The target is an archaeal PqqD family protein.

Target sequence: MLIPDDKIPVRLPVKWYFDDNIPNIIIIEYEKKFSKIESFLSKLLKSPTSVKRTLDVMNSRLWFLMDGNNNFSDIIDMMESEFKEDIIPSKQRITTSIMNFIELRLVTLLTKSEELCWSIEPFKIPNS

Starting nanobody, numbered sequentially along the chain: QVKLQESGGGLVQPGESLTLSCAVSVRGIKFNDMGWYRQAPGKQREMVASIKMFGDTDYLDSVKGRFTVSRDNTKNTVKLQMNSLKPEDTAIYYCNAQRYKNGRLLDYWGQGTQVTVSS

Structure prediction before any mutation:
Amino acid sequence: MLIPDDKIPVRLPVKWYFDDNIPNIIIIEYEKKFSKIESFLSKLLKSPTSVKRTLDVMNSRLWFLMDGNNNFSDIIDMMESEFKEDIIPSKQRITTSIMNFIELRLVTLLTKSEELCWSIEPFKIPNS
Amino acid sequence: QVKLQESGGGLVQPGESLTLSCAVSVRGIKFNDMGWYRQAPGKQREMVASIKMFGDTDYLDSVKGRFTVSRDNTKNTVKLQMNSLKPEDTAIYYCNAQRYKNGRLLDYWGQGTQVTVSS
């Protein structure tokens, strides 16, 4: 499946932040959507309904670039400059990652930057 | 419009340290390479240090071990820690940032900050 070069992948307003221990590694927290059975069991067991996902190096950089200011071709160029041979075949691998983010409802595609109407900033934990 | 602004220059004595900082006027722009160039009177501009988005660095041979470049991708800033300064380090130091847009590599430059190491 192809993403047009001029589409703008952008992260949706989910809780995310940088890992305190590993520089430039990103952690995303999002609510899992449960079926009726899963919702019942979660309530019954009082279990947490959120998922914590630590991104690998490539996906952390990709996530950071999806800020509404870079279209798909720009993202490809920037990722290739950073990872060189390690990301080849770059367009296919980056497309797969973006489509996975879209399937998880973490990313969407914009036609124009002006369509962005939500915060893309990381969650800030007060340091005092 | 993207503007780069350097700070932290000044007059120091040999062996002293300075920290240069560079801020970008637009917070949302992501850069591949950021770094520092310098130009002494009558000489060509030369690369001093560069740093890729997520950490790979390159240095001019004469500053290796004395200078350290770093960047903060969330604040869109780049810093140059200059230790053990020598009179030969006297120059105007320019911040540089590069990004890809529409298949082109775009270069952005600051106005420069003077570093003077007295002899």
């Amino acid at each position: 499946m192809l993403i047009p070069d001029d589409k703008i992948p952008v992260r949706l307003p989910v809780k995310w932040y940088f890992d305190d221990n590993i520089p430039n590694i990103i952690i995303i927290e999002y609510e899992k959507k449960f079926s009726k059975i899963e919702s019942f069991l979660s309530k019954l067991l009082k279990s947490p309904t959120s998922v914590k996902r630590t991104l690998d190096v490539m996906n952390s950089r990709l996530w950071f670039l999806m800020d509404g200011n870079n279209n798909f071709s720009d993202i490809i160029d920037m990722m290739e400059s950073e990872f060189k041979e390690d990301i080849i075949p770059s367009k296919q691998r980056i497309t797969t990652s973006i489509m996975n983010f879209i399937e998880l409802r973490l990313v969407t595609l914009l036609t124009k930057s002006e369509e962005l109407c939500w915060s893309i900033e990381p969650f800030k934990i007060p340091n005092s | 419009q993207v503007k780069l602004q350097e700070s932290g220059g000044g007059l120091v004595q040999p062996g002293e340290s300075l920290t240069l900082s560079c801020a970008v006027s637009v917070r949302g722009i992501k850069f591949n390479d950021m770094g520092w160039y310098r130009q002494a009177p009558g000489k060509q501009r030369e690369m001093v240090a560069s740093i890729k988005m997520f950490g790979d660095t390159d240095y001019l041979d004469s500053v290796k071990g004395r200078f350290t470049v770093s960047r903060d991708n969330t604040k869109n800033t780049v810093k140059l820690q200059m230790n053990s300064l020598k009179p030969e380090d006297t120059a105007i130091y320019y911040c540089n940032a590069q990004r890809y847009k529409n298949g082109r590599l775009l270069d952005y430059w600051g106005q420069g900050t003077q570093v003077t190491v007295s002899s």

All the structures and binding outcomes that follow were computed, and none was measured.

## Variant 1: N102G

We begin in the binder's CDR3, where N102 made a backbone hydrogen bond to target D74. Following N102G, the binder was predicted to bind more weakly than the template, our best design so far. It could not be placed reliably on the target. Glycine keeps the backbone groups, so that contact alone offered no explanation.

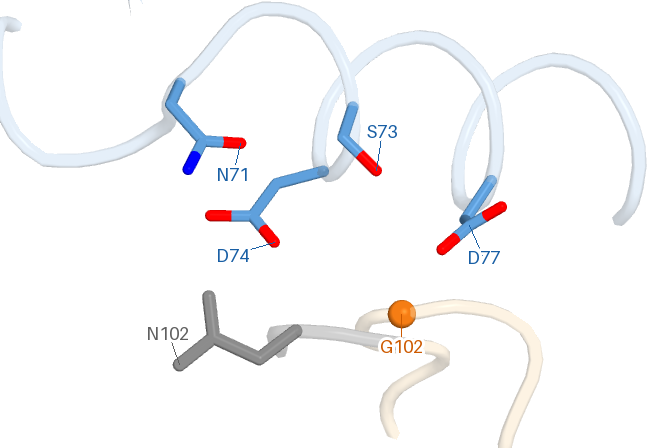
N102G near target D74 and D77, with the old side chain gray, the new one orange and target residues blue. Each close-up shows one of several predicted models, with close polar atoms joined by dashes; a bond that most other predictions lack is treated as absent in the text.

## Variant 2: F54H/R99Y

F54, in CDR2, lay against target N24, R61, F64 and E82, while R99, in CDR3, hydrogen-bonded to target N70. The predicted outcome of F54H/R99Y was a loss of affinity, with no dependable binding geometry. A smaller, more polar ring may have suited the patch poorly, or the arginine may have been missed.

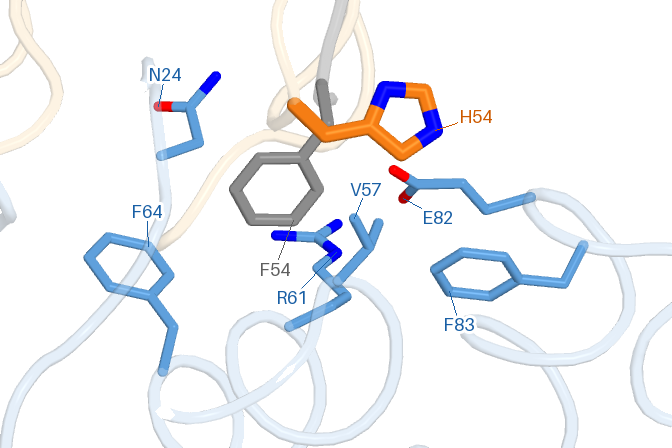
F54H with target N24, R61, F64 and E82.

## Variant 3: K30R/R99N

In CDR1, K30 rested on target F64 and L65 and formed a salt bridge with D67. R99 still held target N70. With K30R/R99N, the binder likely ranked below the template, and its placement was uncertain. Both variants replacing R99 had now lost, though neither tested it alone.

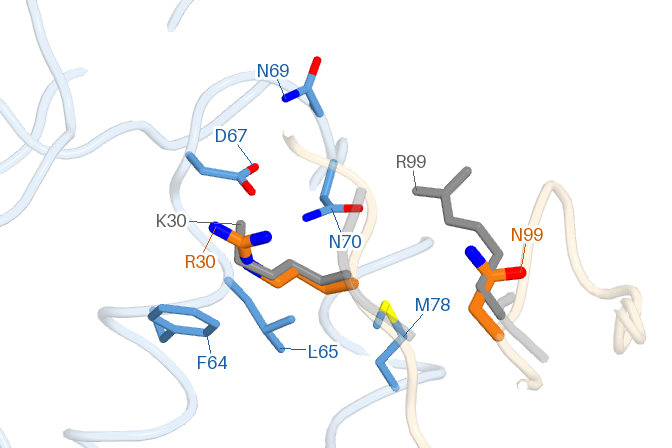
K30R/R99N with target F64, L65, D67 and N70.

## Variant 4: I29T/K30D

This pair changed K30, with its salt bridge to target D67, and neighboring I29, which only grazed target N69. Against the template, I29T/K30D won on predicted binding by a wide margin and became the new template.

The binder shifted. T29 sat against target F64, and the backbones of T29 and F31 hydrogen-bonded to target R61. D30 faced a like charge in target D67, but binder R27 took over the salt bridge. Binder K52 reached the backbone of target S81, while M53 left target L65 and N73 left target F64. The reseating of CDR1 probably mattered, though neither substitution can take the credit alone.

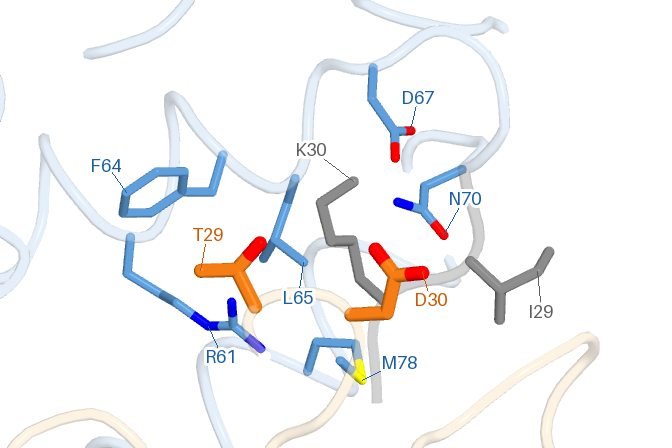
I29T/K30D with target R61, F64, L65 and D67.

## Variant 5: T29S/D33Y

Staying in CDR1, T29 now engaged target R61 and F64, and D33 brushed target S81. The computed effect of T29S/D33Y on binding was strongly detrimental, and no trustworthy complex emerged. Serine lacks threonine's methyl group, which may have supported the packing, while tyrosine may have crowded the interface.

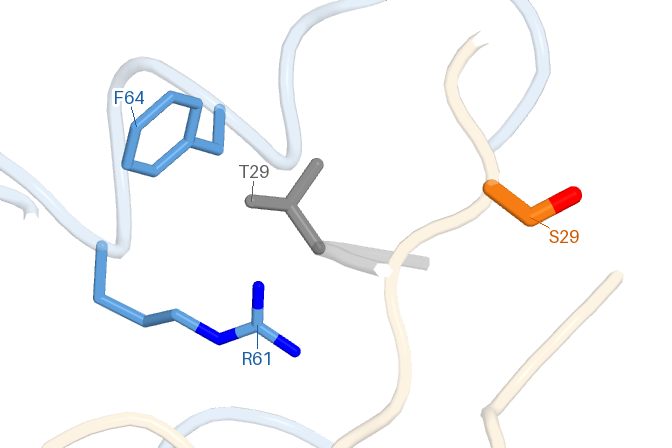
T29S, overlaid on the template's pose, with target R61 and F64.

## Variant 6: N32H/M53I

N32, in CDR1, hydrogen-bonded to target R61, S81 and the backbone of M78. M53, in CDR2, lay on target N24, R61 and F64, with backbone bonds to N24 and E82. Following N32H/M53I, the binder was expected to bind far more weakly, and its position was unresolved. Histidine may not have reproduced the amide's bonds, and branched isoleucine may have fitted poorly.

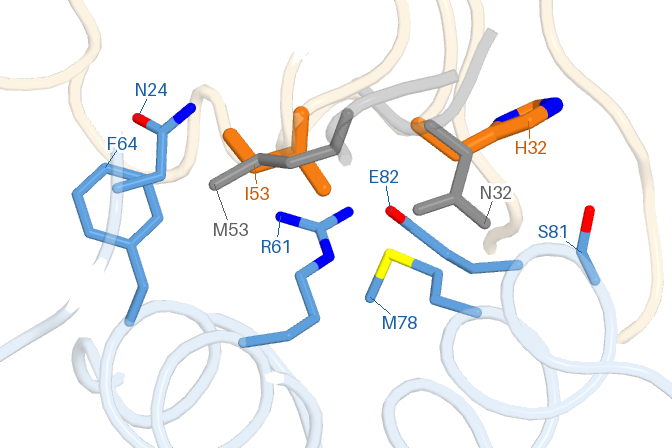
N32H/M53I with target N24, R61, F64, M78, S81 and E82.

## Variant 7: T29W/F31E

Both of these CDR1 residues bonded to target R61 through their backbones, and T29 also touched target F64. For T29W/F31E, the prediction was a large loss of affinity, without a credible docking. Tryptophan was perhaps too bulky, and glutamate may have disturbed the loop by replacing a hydrophobic ring with a charge.

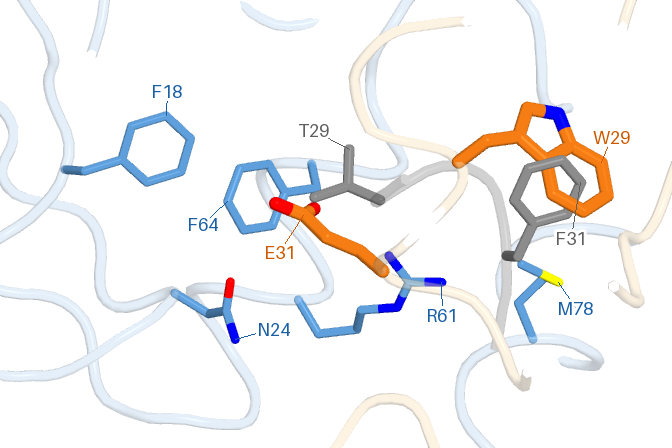
T29W/F31E, overlaid on the template's pose, with target R61, F64 and M78.

## Variant 8: F31R

Here F31, with its backbone bond to target R61, changed alone. With F31R, the binder likely ranked far below the template and found no well-defined position. Why should a side chain matter when its contact runs through the backbone? Plausibly, the phenyl ring helped hold CDR1 in shape.

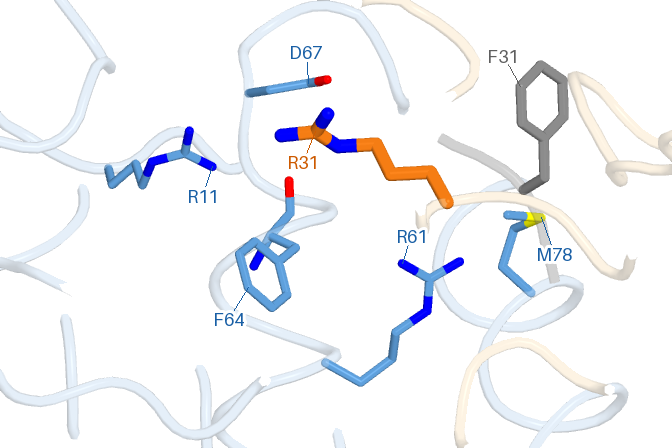
F31R, overlaid on the template's pose, with target R61, F64 and M78.

## Variant 9: D58N/N102G

D58, in CDR2, had no lasting contact with the target, and N102 bonded through its backbone to target D74. Against the template, D58N/N102G likely won on binding, and both substitutions were carried forward.

G102 kept the bond, N58 stayed off the target, and framework T74 now met target F18. Remember that N102G alone had lost in the starting design. The shifted pose or the removal of D58's charge could account for the difference, but the contacts did not settle it.

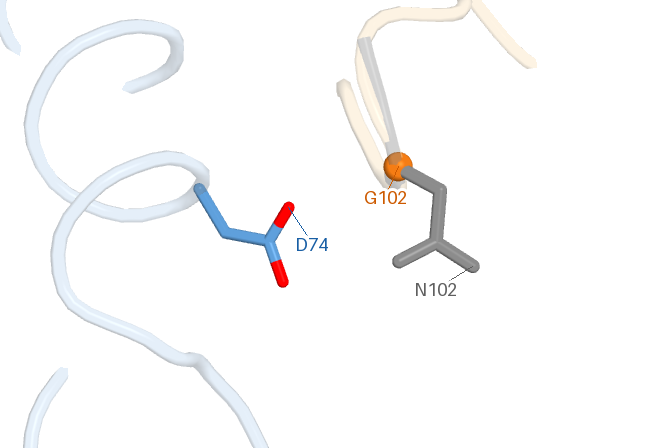
N102G beside target D74.

## Variant 10: N32F/Y100E

N32 bonded to target R61 and the backbone of M78, while Y100, in CDR3, covered target D77, M78 and S81. The modelled effect of N32F/Y100E on binding was severely detrimental, leaving no reliable pose. Phenylalanine cannot make the amide's hydrogen bonds, and glutamate would bring a negative charge near target D77. Either could have hurt.

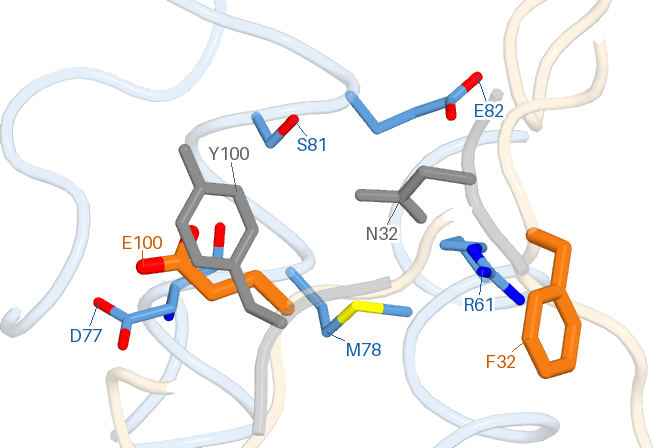
N32F/Y100E, overlaid on the template's pose, with target R61, D77, M78 and S81.

## Variant 11: F54Y

Back in CDR2, F54 lay against target N24, V57 and R61, with a backbone bond to E82. Following F54Y, the binder was predicted to bind about as strongly as before, so the template stayed.

Y54 kept those contacts, added packing on target E82 and F83, and hydrogen-bonded to the backbone of target N24 and R61. Binder R27 also approached the like-charged target R11. The new bonds perhaps only repaid the cost of stripping water from the hydroxyl.

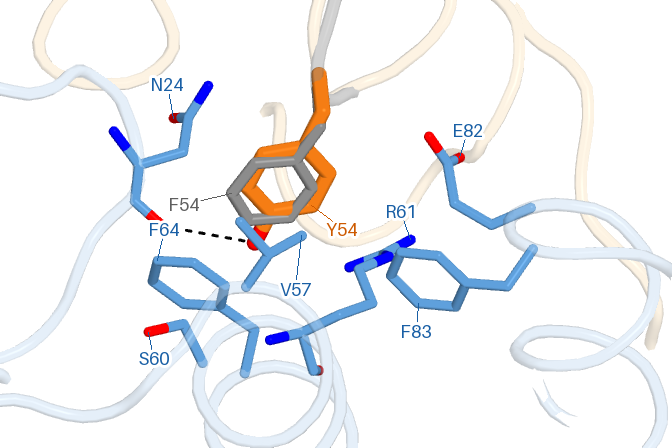
F54Y with target N24, V57, R61, E82 and F83.

## Variant 12: K101A/G103A

In CDR3, K101 hydrogen-bonded to the backbone of target N69, and G103 skimmed target D74 and D77. The predicted outcome of K101A/G103A was a steep loss of affinity, with no convincing arrangement of the chains. A positive charge near an acidic surface was gone, and alanine may have restricted a turn that glycine allowed.

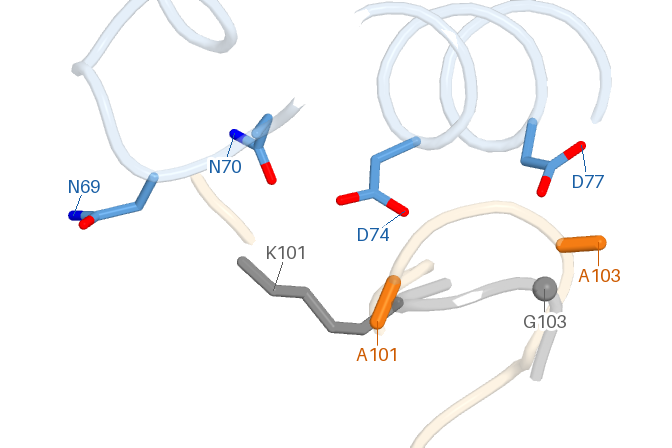
K101A/G103A, overlaid on the template's pose, with target N69, D74 and D77.

## Variant 13: N32Y/K101T

N32 linked target R61 and M78, and K101 reached target N69. With N32Y/K101T, the binder likely ranked far beneath the template and could not be docked with confidence. Tyrosine may have been too large for the asparagine's site, or threonine too short to replace lysine.

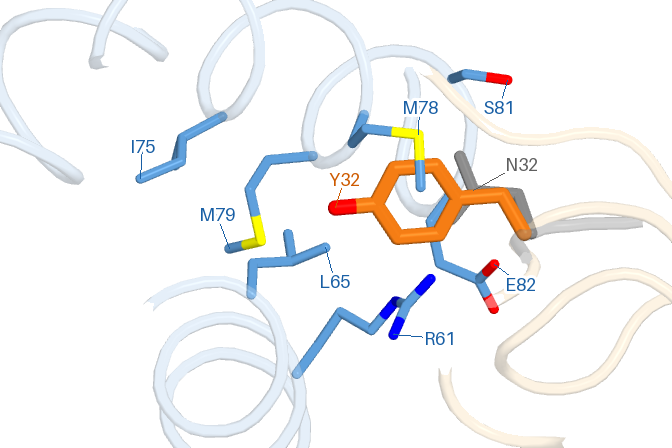
N32Y, overlaid on the template's pose, with target R61, M78, S81 and E82.

## Variant 14: M53F

M53 lay on target N24, R61 and F64, and its backbone bonded to N24 and E82. Against the template, M53F likely won on binding, and it became the new template.

F53 kept the packing but lost the backbone bonds. Binder K52 released target S81 and E82. Binder R27 traded its salt bridge for packing on target D67 and I120, and drew near R11. A flat, rigid ring probably suited the surface of target R61 and F64 better than flexible methionine.

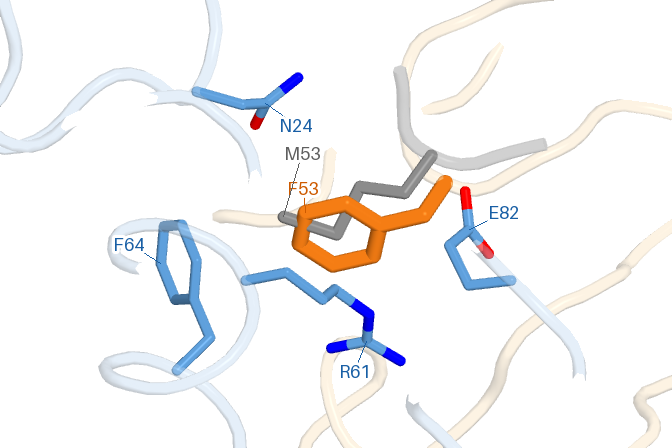
M53F with target N24, R61, F64 and E82.

## Variant 15: F53V/K101R

F53 rested on target N24, R61 and F64, while K101 now only grazed target D74. The computed effect of F53V/K101R on binding was strongly detrimental.

R101 gained a salt bridge to target D74 and hydrogen bonds to N70 and the N69 backbone, but V53 touched only target R61. Binder R27, N32 and R99 lost contacts with target D67, R61 and N70, respectively. Lost aromatic packing may have outweighed the new polar bonds, or R101 may have displaced R99.

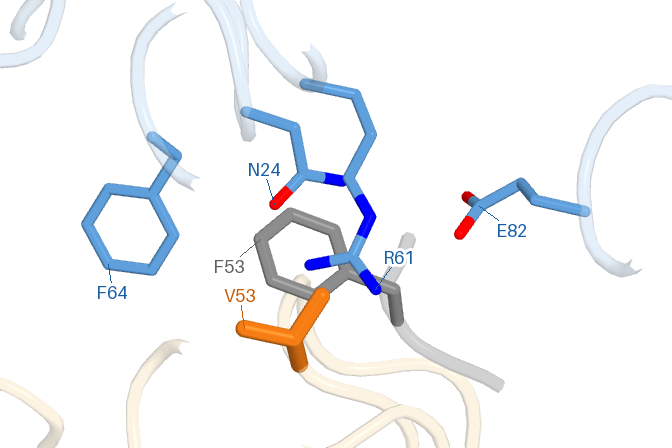
F53V with target N24, R61, F64 and E82.

## Variant 16: N32F/F54I

N32 bonded to target R61 and M78, and F54 covered target N24, V57, R61 and F83. Following N32F/F54I, the binder was expected to bind much more weakly.

F32 rested on target S81 and E82 without the hydrogen bonds, and I54 retained only target F83. Binder F53 and K101 gained bonds to target N24 and N69, but R99 lost its salt bridge to target D74. Both substitutions apparently weakened the hold around target R61.

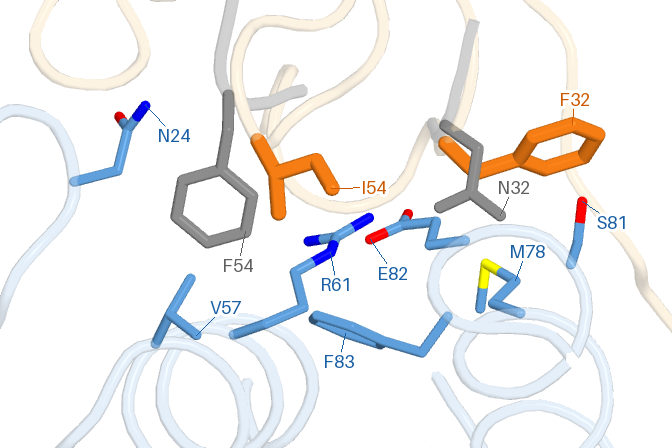
N32F/F54I with target R61, M78, S81, E82 and F83.

## Variant 17: F31W

This substitution enlarged F31, whose backbone bonded to target R61. For F31W, the predicted outcome was a large loss of affinity.

W31 kept that bond, but binder N32 lost its bond to target R61, and R99 its salt bridge to target D74. New contacts from binder F54 to target E82 and from K101 to target N69 did not compensate. Since arginine also lost here, the loop probably depended on phenylalanine's particular size and shape.

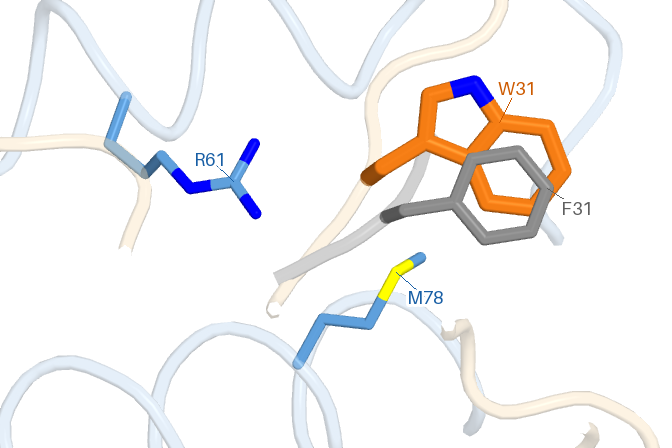
F31W with target R61 and M78.

## What this target wants

The best design carried I29T/K30D/M53F/D58N/N102G. It was predicted to bind far better than the start, through a confidently modelled interface.

Final sequence: QVKLQESGGGLVQPGESLTLSCAVSVRGTDFNDMGWYRQAPGKQREMVASIKFFGDTNYLDSVKGRFTVSRDNTKNTVKLQMNSLKPEDTAIYYCNAQRYKGGRLLDYWGQGTQVTVSS

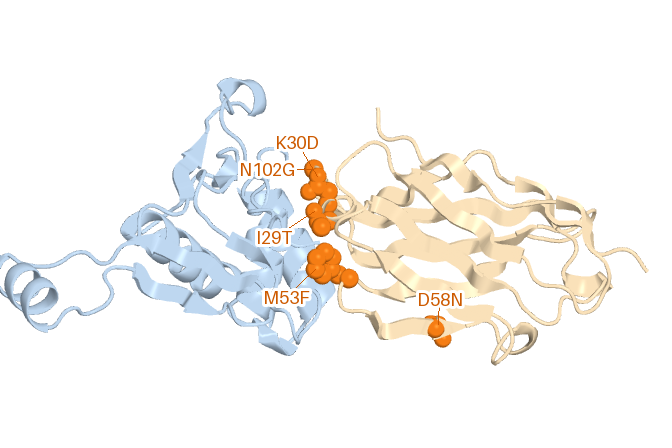
The final complex, with the target pale blue, the binder pale orange and side chains that differ from the start as orange spheres.

So what did the predictions favor? At the center was the target helix bearing R61 and F64, met by the binder's T29 and F31 backbones and the small amide of N32, which also reached target M78. In CDR2 they favored aromatic rings: phenylalanine at 53, and phenylalanine or tyrosine at 54. In CDR3, R99 paired with target N70 and D74, Y100 covered target D77, M78 and S81, and G102 offered its backbone to target D74. At the edge, binder R27 formed a salt bridge with target E121, and D30 bonded to target N70 despite the nearby D67.

The predictions argued against making position 31 larger or charged. They also disfavored variants with rings at 32, branched aliphatic residues at 53 or 54, or replacements for T29, R99, Y100 or K101, although these all came in pairs, so individual blame remained uncertain. Extra polar contacts did not by themselves improve predicted binding, and the fit around target R61 appeared to matter more.